# Designing a nanobody against an invasion associated locus B family protein

Target, an invasion associated locus B family protein: MIPFPHSSLIAALFAIGMLAAQSAGASSFPGGASSLVETYDDWGVVCQIQNNAPACVIRQVQTNNQTNQVVLTVEIGKAADGKFQGVLLLPLGLALAQGAQLKIDDNSIGAPLAFSTCVPQGCLVPLVLEADTITKLRAGKALNVTVSAANPAKPVTFAVSLKGFSGALNRVAELTKSS

Starting nanobody, with both chains numbered sequentially: QVQLVESGGGLVQAGGSLRLSCAASGRISSVHNIGWFRQAPGKEREIVGAIRWSDGSTYYADSVRGRVTISRDYAQNTVYLQMNSLKPEDTAVYYCAAEFWLLLLRDRPGGGYLYWGQGTQVTVSS

Co-folded model of the target and the binder:
């Protein structure tokens, strides 16, 4: 068992009234909170303090409405140099060698992205999103992710709604403004 | 997809200093954190500290706070662990590891650190 007592759960450490010796530069969210969750239509803003600084993502979770199983999770957060980074978590059972093709509405955005690895929760595709791609996402209706199922081999497309994407991303920028 | 290579380990006397390097290659642009871990013989691997790739913010475990500094060099895709005032109990194999998940897998043991180096030995003699 590897305990992670300091950062895994939001529940614990409202140890208030103490002169907790916070280092200079410690950050908190509105109201002094150590975490935050907000909803922007189909996107959530999820934040916590990590490495004495805010770490925020926008997140969308897609479920199969017949089984209530999660079939896609996407998280996107700030990267260096005005770019964004993120990850797609896609179901097991895909033909990984063909990668994931992304389209904003009907327009492809680059070559298929490679899968990184699979974990019990699914298979992971890292995202690096340039400024012009972000501009297109803010204007689009859906980010369509096409992969190949492994057996039988056939294309499968997941539609990621972009409703609320721009507002959620703006909120992350506000919450992580540090220079 | 991401390869990590540690270097800079060796034998050092108690009270001394040592700087470890972690050279990263591959798809490092999607890395969220680089962490330093260590494992002493017969003990479980533990975090020493971490640095967020995007903004350089750092975390240090209580056991090493005040004695270590983690920094990064964007041009060389390298992370450093500067260790000072070394003690015999700092003797371990030191690993760097990369996490590129933001919040997705934080609840699992070791967080989302899925890419690991082979390790470099640090031995602190008394």
């Amino acid at each position: 068992m590897i305990p992670f007592p300091h950062s895994s759960l939001i529940a614990a450490l409202f140890a208030i009234g103490m002169l907790a010796a916070q280092s200079a530069g410690a950050s908190s969210f509105p109201g002094g909170a150590s975490s935050l969750v907000e909803t922007y239509d189909d996107w959530g803003v999820v934040c916590q303090i990590q490495n004495n600084a805010p770490a925020c993502v926008i997140r969308q979770v897609q479920t199969n409405n017949q089984t209530n199983q999660v079939v896609l999770t996407v998280e996107i957060g700030k990267a260096a140099d005005g770019k964004f980074q993120g990850v797609l978590l896609l179901p097991l059972g895909l033909a990984l060698a063909q990668g994931a093709q992304l389209k904003i509405d009907d327009n492809s955005i680059g070559a298929p992205l490679a899968f990184s690895t699979c974990v019990p929760q699914g298979c992971l595709v890292p995202l690096v999103l340039e400024a012009d791609t972000i501009t297109k996402l803010r204007a689009g209706k859906a980010l369509n992710v096409t992969v190949s199922a492994a057996n039988p081999a056939k294309p499968v497309t997941f539609a990621v709604s972009l409703k609320g994407f721009s507002g959620a991303l703006n909120r992350v920028a506000e919450l992580t403004k540090s220079s | 997809q991401v390869q990590l290579v540690e270097s800079g380990g060796g034998l050092v006397q108690a009270g001394g200093s040592l700087r470890l390097s972690c050279a990263a290659s591959g798809r490092i642009s999607s890395v969220h954190n680089i962490g330093w871990f260590r494992q002493a013989p017969g003990k479980e691997r533990e975090i020493v500290g971490a640095i967020r790739w995007s903004d350089g913010s750092t975390y240090y475990a209580d056991s090493v706070r005040g004695r270590v500094t983690i920094s990064r060099d964007y041009a060389q895709n390298t992370v450093y662990l500067q260790m000072n005032s070394l003690k015999p109990e700092d003797t371990a194999v030191y690993y760097c590891a990369a996490e590129f998940w933001l919040l997705l897998l934080r609840d699992r043991p070791g967080g989302g650190y899925l890419y690991w180096g082979q390790g470099t030995q640090v031995t602190v003699s008394s």

All structures here are computed, and every binding outcome is a prediction drawn from them rather than a measurement.

## 1. Trp101→Leu, Asp107→Glu and Leu114→Phe

These CDR3 changes gave a predicted gain over the starting nanobody, and the mutant became the working design. Trp101 had rested on the target's Val87 and Leu124. The smaller leucine settled against Val57, Gly77 and Gln85, while the binder's Phe100 picked up Val87. Phe114 lay firmly against the target's Thr117, Val119 and Leu124, which leucine had only grazed. Position 107 made no lasting contact either way. Better hydrophobic packing probably helped, though no single change can be credited.

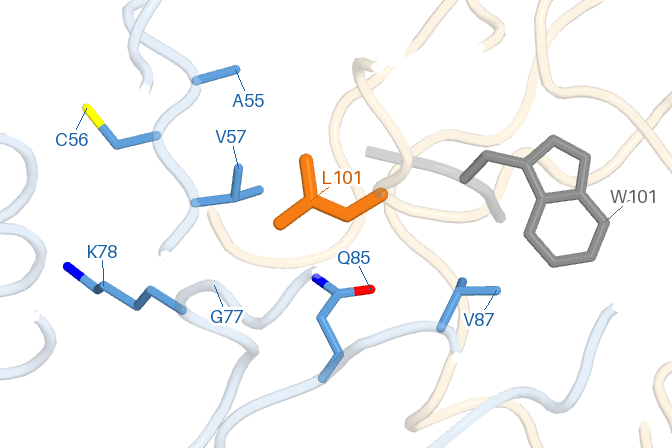
Trp101→Leu near target Val57, Gly77, Gln85 and Val87, with the old side chain gray, the new one orange and target residues blue. Dashes in these pictures mark polar contacts in a single prediction; the discussion ignores those that don't recur across predictions.

## 2. Ser29→Phe, Arg52→Tyr and Leu105→Pro

This mutant was far less likely to bind, by the model, which could not place it reliably. Ser29 had touched the target's Val128, Arg52 had hydrogen-bonded to the backbone of Gln50 and Pro54, and Leu105 had leaned on Gln121. Phenylalanine may have been too bulky, tyrosine lacks arginine's charge, and proline could have distorted CDR3.

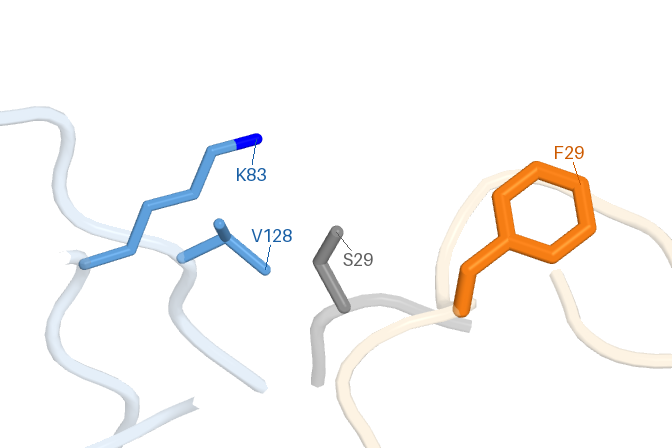
Ser29→Phe overlaid on the working design's pose, beside target Lys83 and Val128.

## 3. Ser29→Ala, Arg52→Gly and Leu102→Ser

The result was a large predicted loss, with no dependable model of the complex. Alanine was a modest change beside the target's Val128, but glycine removed Arg52's hydrogen-bonding side chain altogether. Leu102 had covered the target's Glu75, Val87 and Leu124, and a small polar serine would probably leave that largely greasy patch exposed.

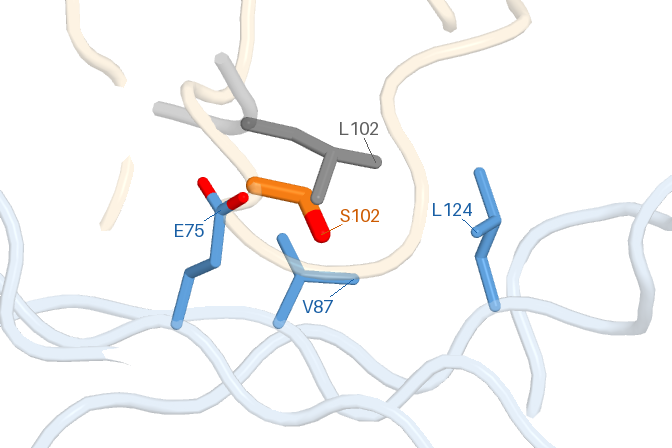
Leu102→Ser overlaid on the working design's pose, with target Glu75, Val87 and Leu124.

## 4. Arg106→Lys, Phe114→Trp and Tyr115→Leu

Together these were predicted to destabilize the complex severely, and no clear binding position emerged. Arg106 had only brushed the target's Gln48, so the other changes seem likelier causes. Tryptophan may not have fitted where Phe114 met Thr117, Val119 and Leu124, and a leucine side chain cannot make Tyr115's hydrogen bond to the target's Ser116.

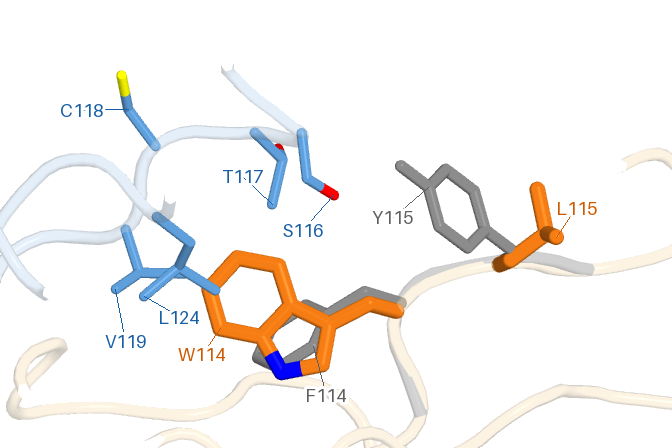
Phe114→Trp and Tyr115→Leu overlaid on the working design's pose, near target Ser116, Thr117, Val119 and Leu124.

## 5. Ser30→Ile

This CDR1 change made the nanobody more likely to bind, by the model, and it joined the working design. Serine had skimmed the target's Gln85, Pro126, Leu127 and Val128. Isoleucine sat properly against Pro126, and pairing its branched hydrocarbon with the nonpolar proline ring plausibly explains the gain. Elsewhere, the binder's Arg27 lost a hydrogen bond to the target backbone at Pro126, while its Gln1 gained one at Ala114.

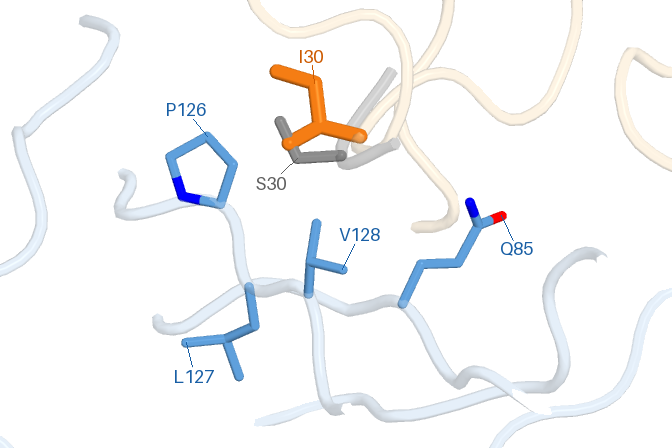
Ser30→Ile beside target Gln85, Pro126, Leu127 and Val128.

## 6. Asn33→Met, Leu101→Pro and Gly110→Asn

A steep predicted loss followed, and the mutant's position on the target was uncertain. Asn33 had been marginally in touch with the target's Gln50, and Gly110 had no regular partner. Leu101, however, had nestled against Val57, Gly77 and Gln85. Proline would shorten that reach and constrain the loop, making it the leading suspect.

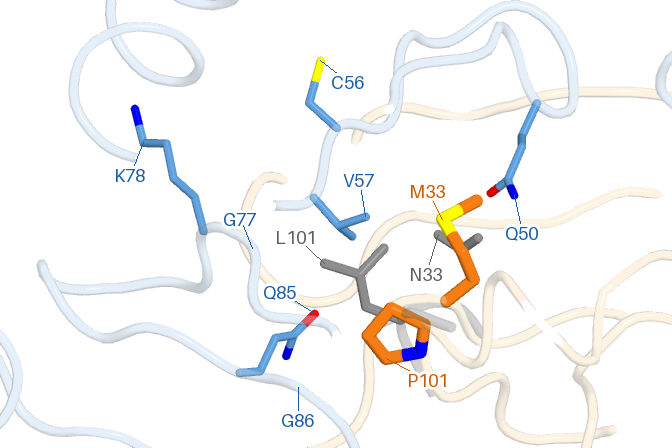
Leu101→Pro and Asn33→Met overlaid on the working design's pose, with target Gln50, Val57, Gly77 and Gln85.

## 7. Arg27→Pro, Leu103→Ile and Glu107→Thr

By the model, this mutant was much less likely to bind. Ile103 kept leucine's contacts with the target's Val46, Gln48 and Val57 and its backbone hydrogen bond to Glu75, but missed Ala55. Pro27 gave up arginine's faint contact with Pro126 and Val128, and position 107 stayed unengaged. The nanobody shifted, and its Leu102 left the target's Leu124. These modest differences only partly explain so large a drop.

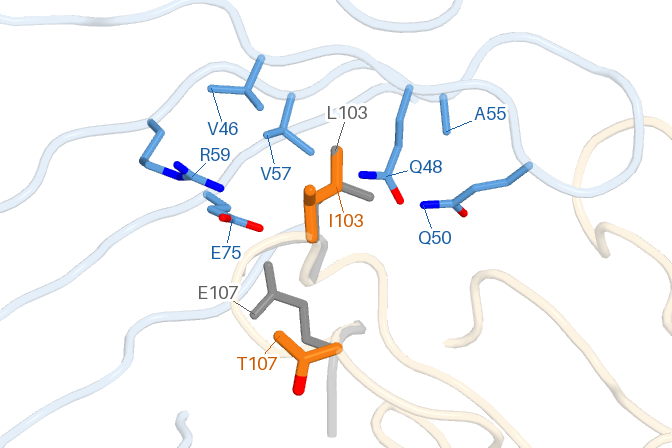
Leu103→Ile and Glu107→Thr, with target Val46, Gln48, Ala55, Val57 and Glu75.

## 8. Glu107→Asp

Predicted binding was essentially unchanged, so the working design kept glutamate. Neither acid made a lasting target contact, which suggests that their difference in length mattered little. The nanobody did shift, with its Leu101 trading the target's Val57 and Gly77 for Val87 while its Leu102 took over Val57.

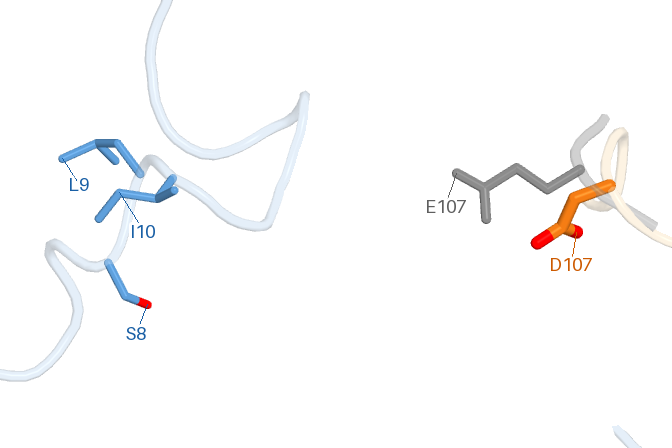
Glu107→Asp, shown with target Ser8, Leu9 and Ile10.

## 9. Arg52→Asn, Glu107→Asn and Arg108→Gln

This trio was predicted to destabilize the complex greatly, leaving no trustworthy placement. Arg52 had hydrogen-bonded to the backbone of the target's Pro54, Arg108 had touched its Ile2, and Glu107 had been free. Shorter, neutral amides may not reproduce the arginines' reach. Tyrosine, glycine and asparagine at 52 had all accompanied heavy predicted losses, though always alongside other changes.

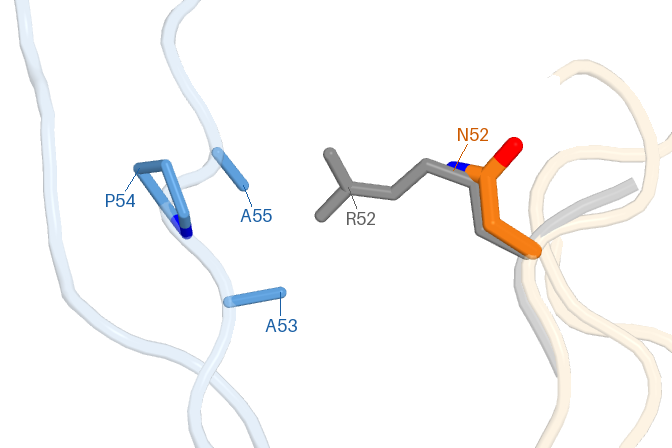
Arg52→Asn overlaid on the working design's pose, beside target Ala53, Pro54 and Ala55.

## 10. Ser29→Thr, Phe100→Arg and Pro109→Met

The predicted loss was large, and the model settled on no convincing complex. Phe100 had spanned the target's Val87, Ser116, Leu124 and Pro126. Burying a charged arginine on that mostly nonpolar surface would be costly, and seems the likeliest cause. Threonine added only a methyl group near the target's Val128, and Pro109 had no steady contact to lose.

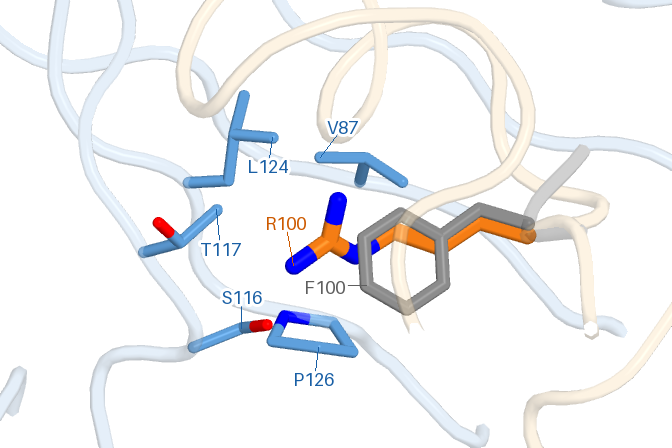
Phe100→Arg overlaid on the working design's pose, among target Val87, Ser116, Leu124 and Pro126.

## 11. Glu107→Asp, Arg108→Glu and Phe114→Leu

This mutant was far less likely to bind, by the model. Leu114 only grazed the target's Thr117 and Leu124 and no longer reached Val119, while the binder's Phe100 slipped off Pro126. Glu108 exchanged arginine's contact with the target's Ile2 for a hydrogen bond to Gln121. Asp107, still unengaged, had been neutral alone, which points to the lost aromatic ring, the charge reversal or both.

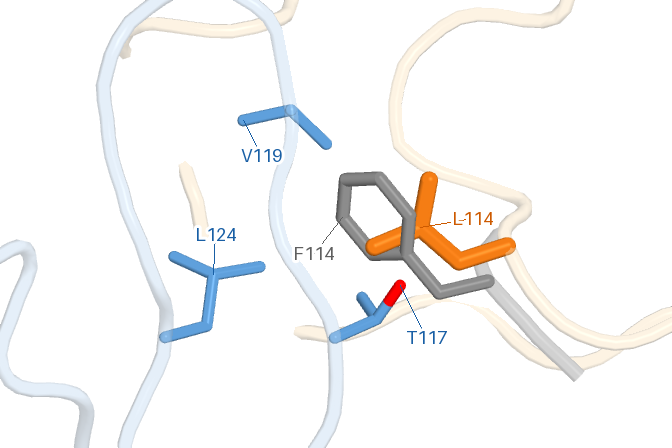
Phe114→Leu beside target Thr117, Val119 and Leu124.

## 12. Leu103→Glu, Phe114→Leu and Tyr115→Val

The combination was predicted to destabilize the complex sharply. Glu103 hydrogen-bonded to the target's Gln48 and kept Val57 and the backbone bond to Glu75, but lost Val46 and Ala55. Leu114 again sat loosely, and Val115 dropped the hydrogen bond to Ser116. The binder's Phe100 also came away from the target's Val87, Leu124 and Pro126. The new polar contact apparently could not repay so much lost packing.

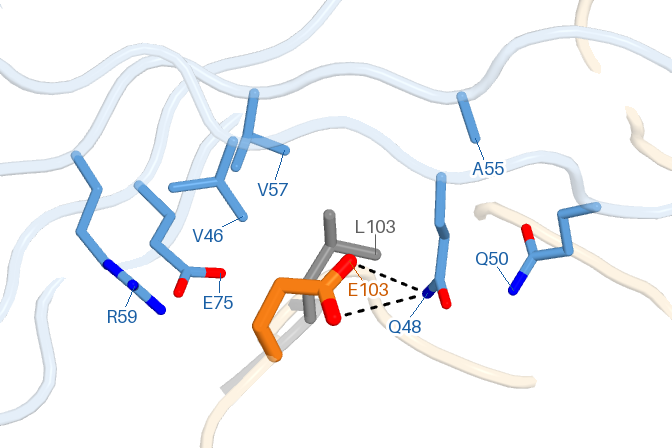
Leu103→Glu among target Val46, Gln48, Ala55, Val57 and Glu75.

## 13. Tyr59→His, Leu104→His and Pro109→Met

The model rated this mutant about as likely to bind as the working design, which was retained. His104 left the target's Thr73 but hydrogen-bonded to Arg59 and preserved the backbone bond to Glu75. Met109 reached the target's Leu89, Val119, Gln121 and Leu124, where proline had made no lasting contact. His59 only brushed Asn51, whereas tyrosine had rested on Asn51 and Asn52. The nanobody shifted, and gains and losses may have cancelled.

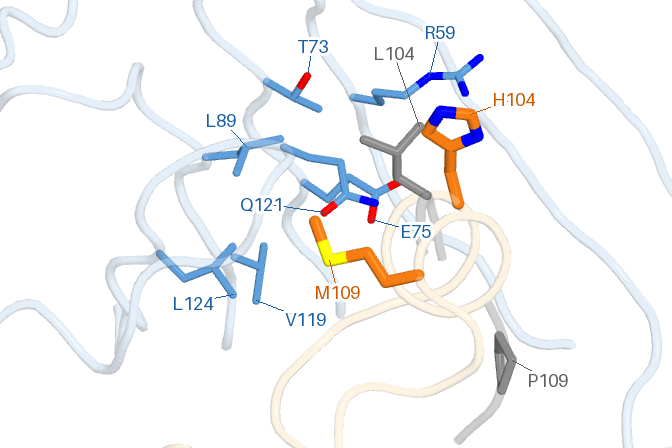
Leu104→His and Pro109→Met with target Arg59, Thr73, Glu75, Leu89, Val119 and Leu124.

## 14. Leu103→Asp, Leu104→Ile and Leu105→Val

Replacing these leucines brought a major predicted loss, with no credible bound arrangement. Leu103 and Leu104 had both hydrogen-bonded through their backbones to the target's Glu75, and Leu105 had touched Gln121. Aspartate would put a negative charge near Glu75 and the nonpolar Val46 and Val57. Isoleucine and valine, which branch close to the backbone, may also have altered the loop's shape.

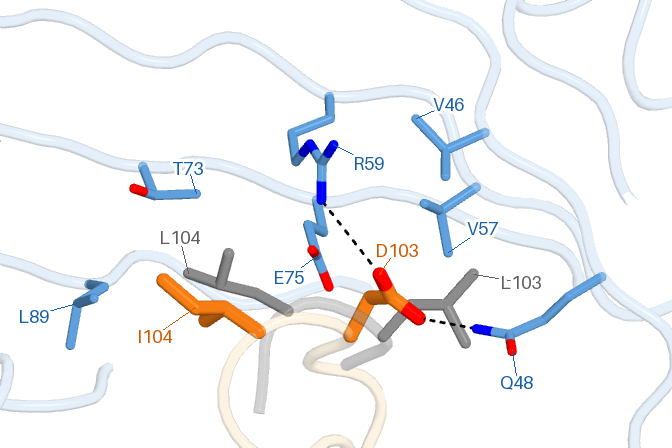
Leu103→Asp and Leu104→Ile overlaid on the working design's pose, near target Val46, Val57, Arg59, Thr73 and Glu75.

## 15. Leu104→Phe

There was no real predicted gain or loss, and leucine stayed. Leucine had lain against the target's Arg59 and Thr73, while the ring met Thr73, Glu75 and Leu89. The binder's Leu102 lost Glu75 and its Leu103 lost Val46. Leucine, histidine and phenylalanine at 104 all kept the backbone hydrogen bond to Glu75, which may matter more than the side chain.

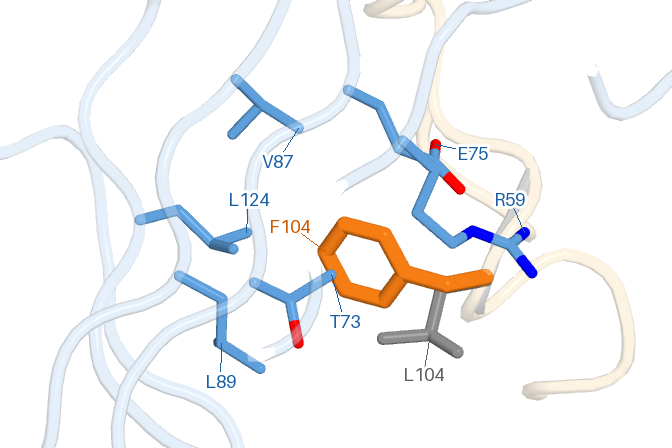
Leu104→Phe with target Arg59, Thr73, Glu75 and Leu89.

## 16. Ser57→Glu, Glu107→Asp and Gly110→Leu

These changes were predicted to stabilize the complex, and the mutant became the working design. Their own contacts explain little: position 57 swapped a glancing touch on the target's Ala53 for one on Ser178, Asp107 brushed Gln50, and Leu110 found no regular partner. The nanobody shifted, bringing its framework Ile47 onto the target's Asn51 and moving its Tyr59 from Asn51 to Ala53 and Pro54, while Arg52 lost its bond to Pro54. Since Asp107 alone had been neutral, Glu57 or Leu110 probably contributed indirectly.

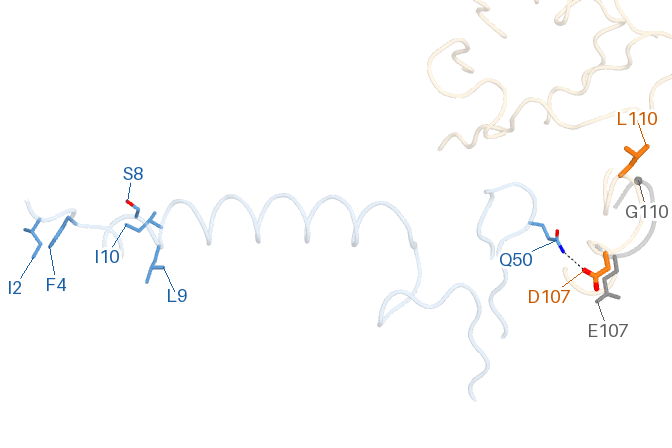
Glu107→Asp and Gly110→Leu, with target Ile2, Phe4, Leu9 and Gln50.

## What this target wants from a binder

Mutant 16 was the best design overall, with a confidently modelled interface and a large predicted gain over the start. It carried Ser30→Ile, Ser57→Glu, Trp101→Leu, Gly110→Leu and Leu114→Phe, while position 107 had returned to aspartate.

Final nanobody: QVQLVESGGGLVQAGGSLRLSCAASGRISIVHNIGWFRQAPGKEREIVGAIRWSDGETYYADSVRGRVTISRDYAQNTVYLQMNSLKPEDTAVYYCAAEFLLLLLRDRPLGGYFYWGQGTQVTVSS

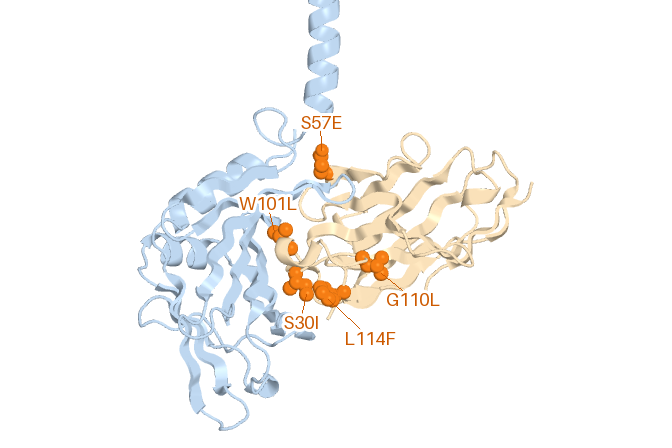
The final complex, with the target pale blue, the binder pale orange and side chains that differ from the start as orange spheres.

The predictions favored a hydrophobic CDR3 laid across the target's strands. That meant Phe100 over Val87, Leu124 and Pro126, leucines at 101 to 103 covering the surface around Val46, Val57 and Val87, and Phe114 against Val119 and Leu124. In CDR1, a nonpolar Ile30 against the target's Pro126 was the only gain traced to a single change.

Polar contacts framed that core. The backbone of binder residues 103 and 104 bonded to the target's Glu75, Tyr115 to Ser116, and CDR1 to Gln85, while Tyr59 and nearby framework residues engaged the target's Asn51 to Pro54. Position 104 tolerated phenylalanine, and 107 accepted either acid.

The predictions argued against charge at binder positions 100 and 103, serine at 102, proline at 101 or 105, leucine or tryptophan in place of Phe114, and replacing Tyr115 or Arg52, although Arg52's hydrogen bond itself appeared dispensable. Each of these warnings came from mutants with several changes, so the individual blame remains an inference.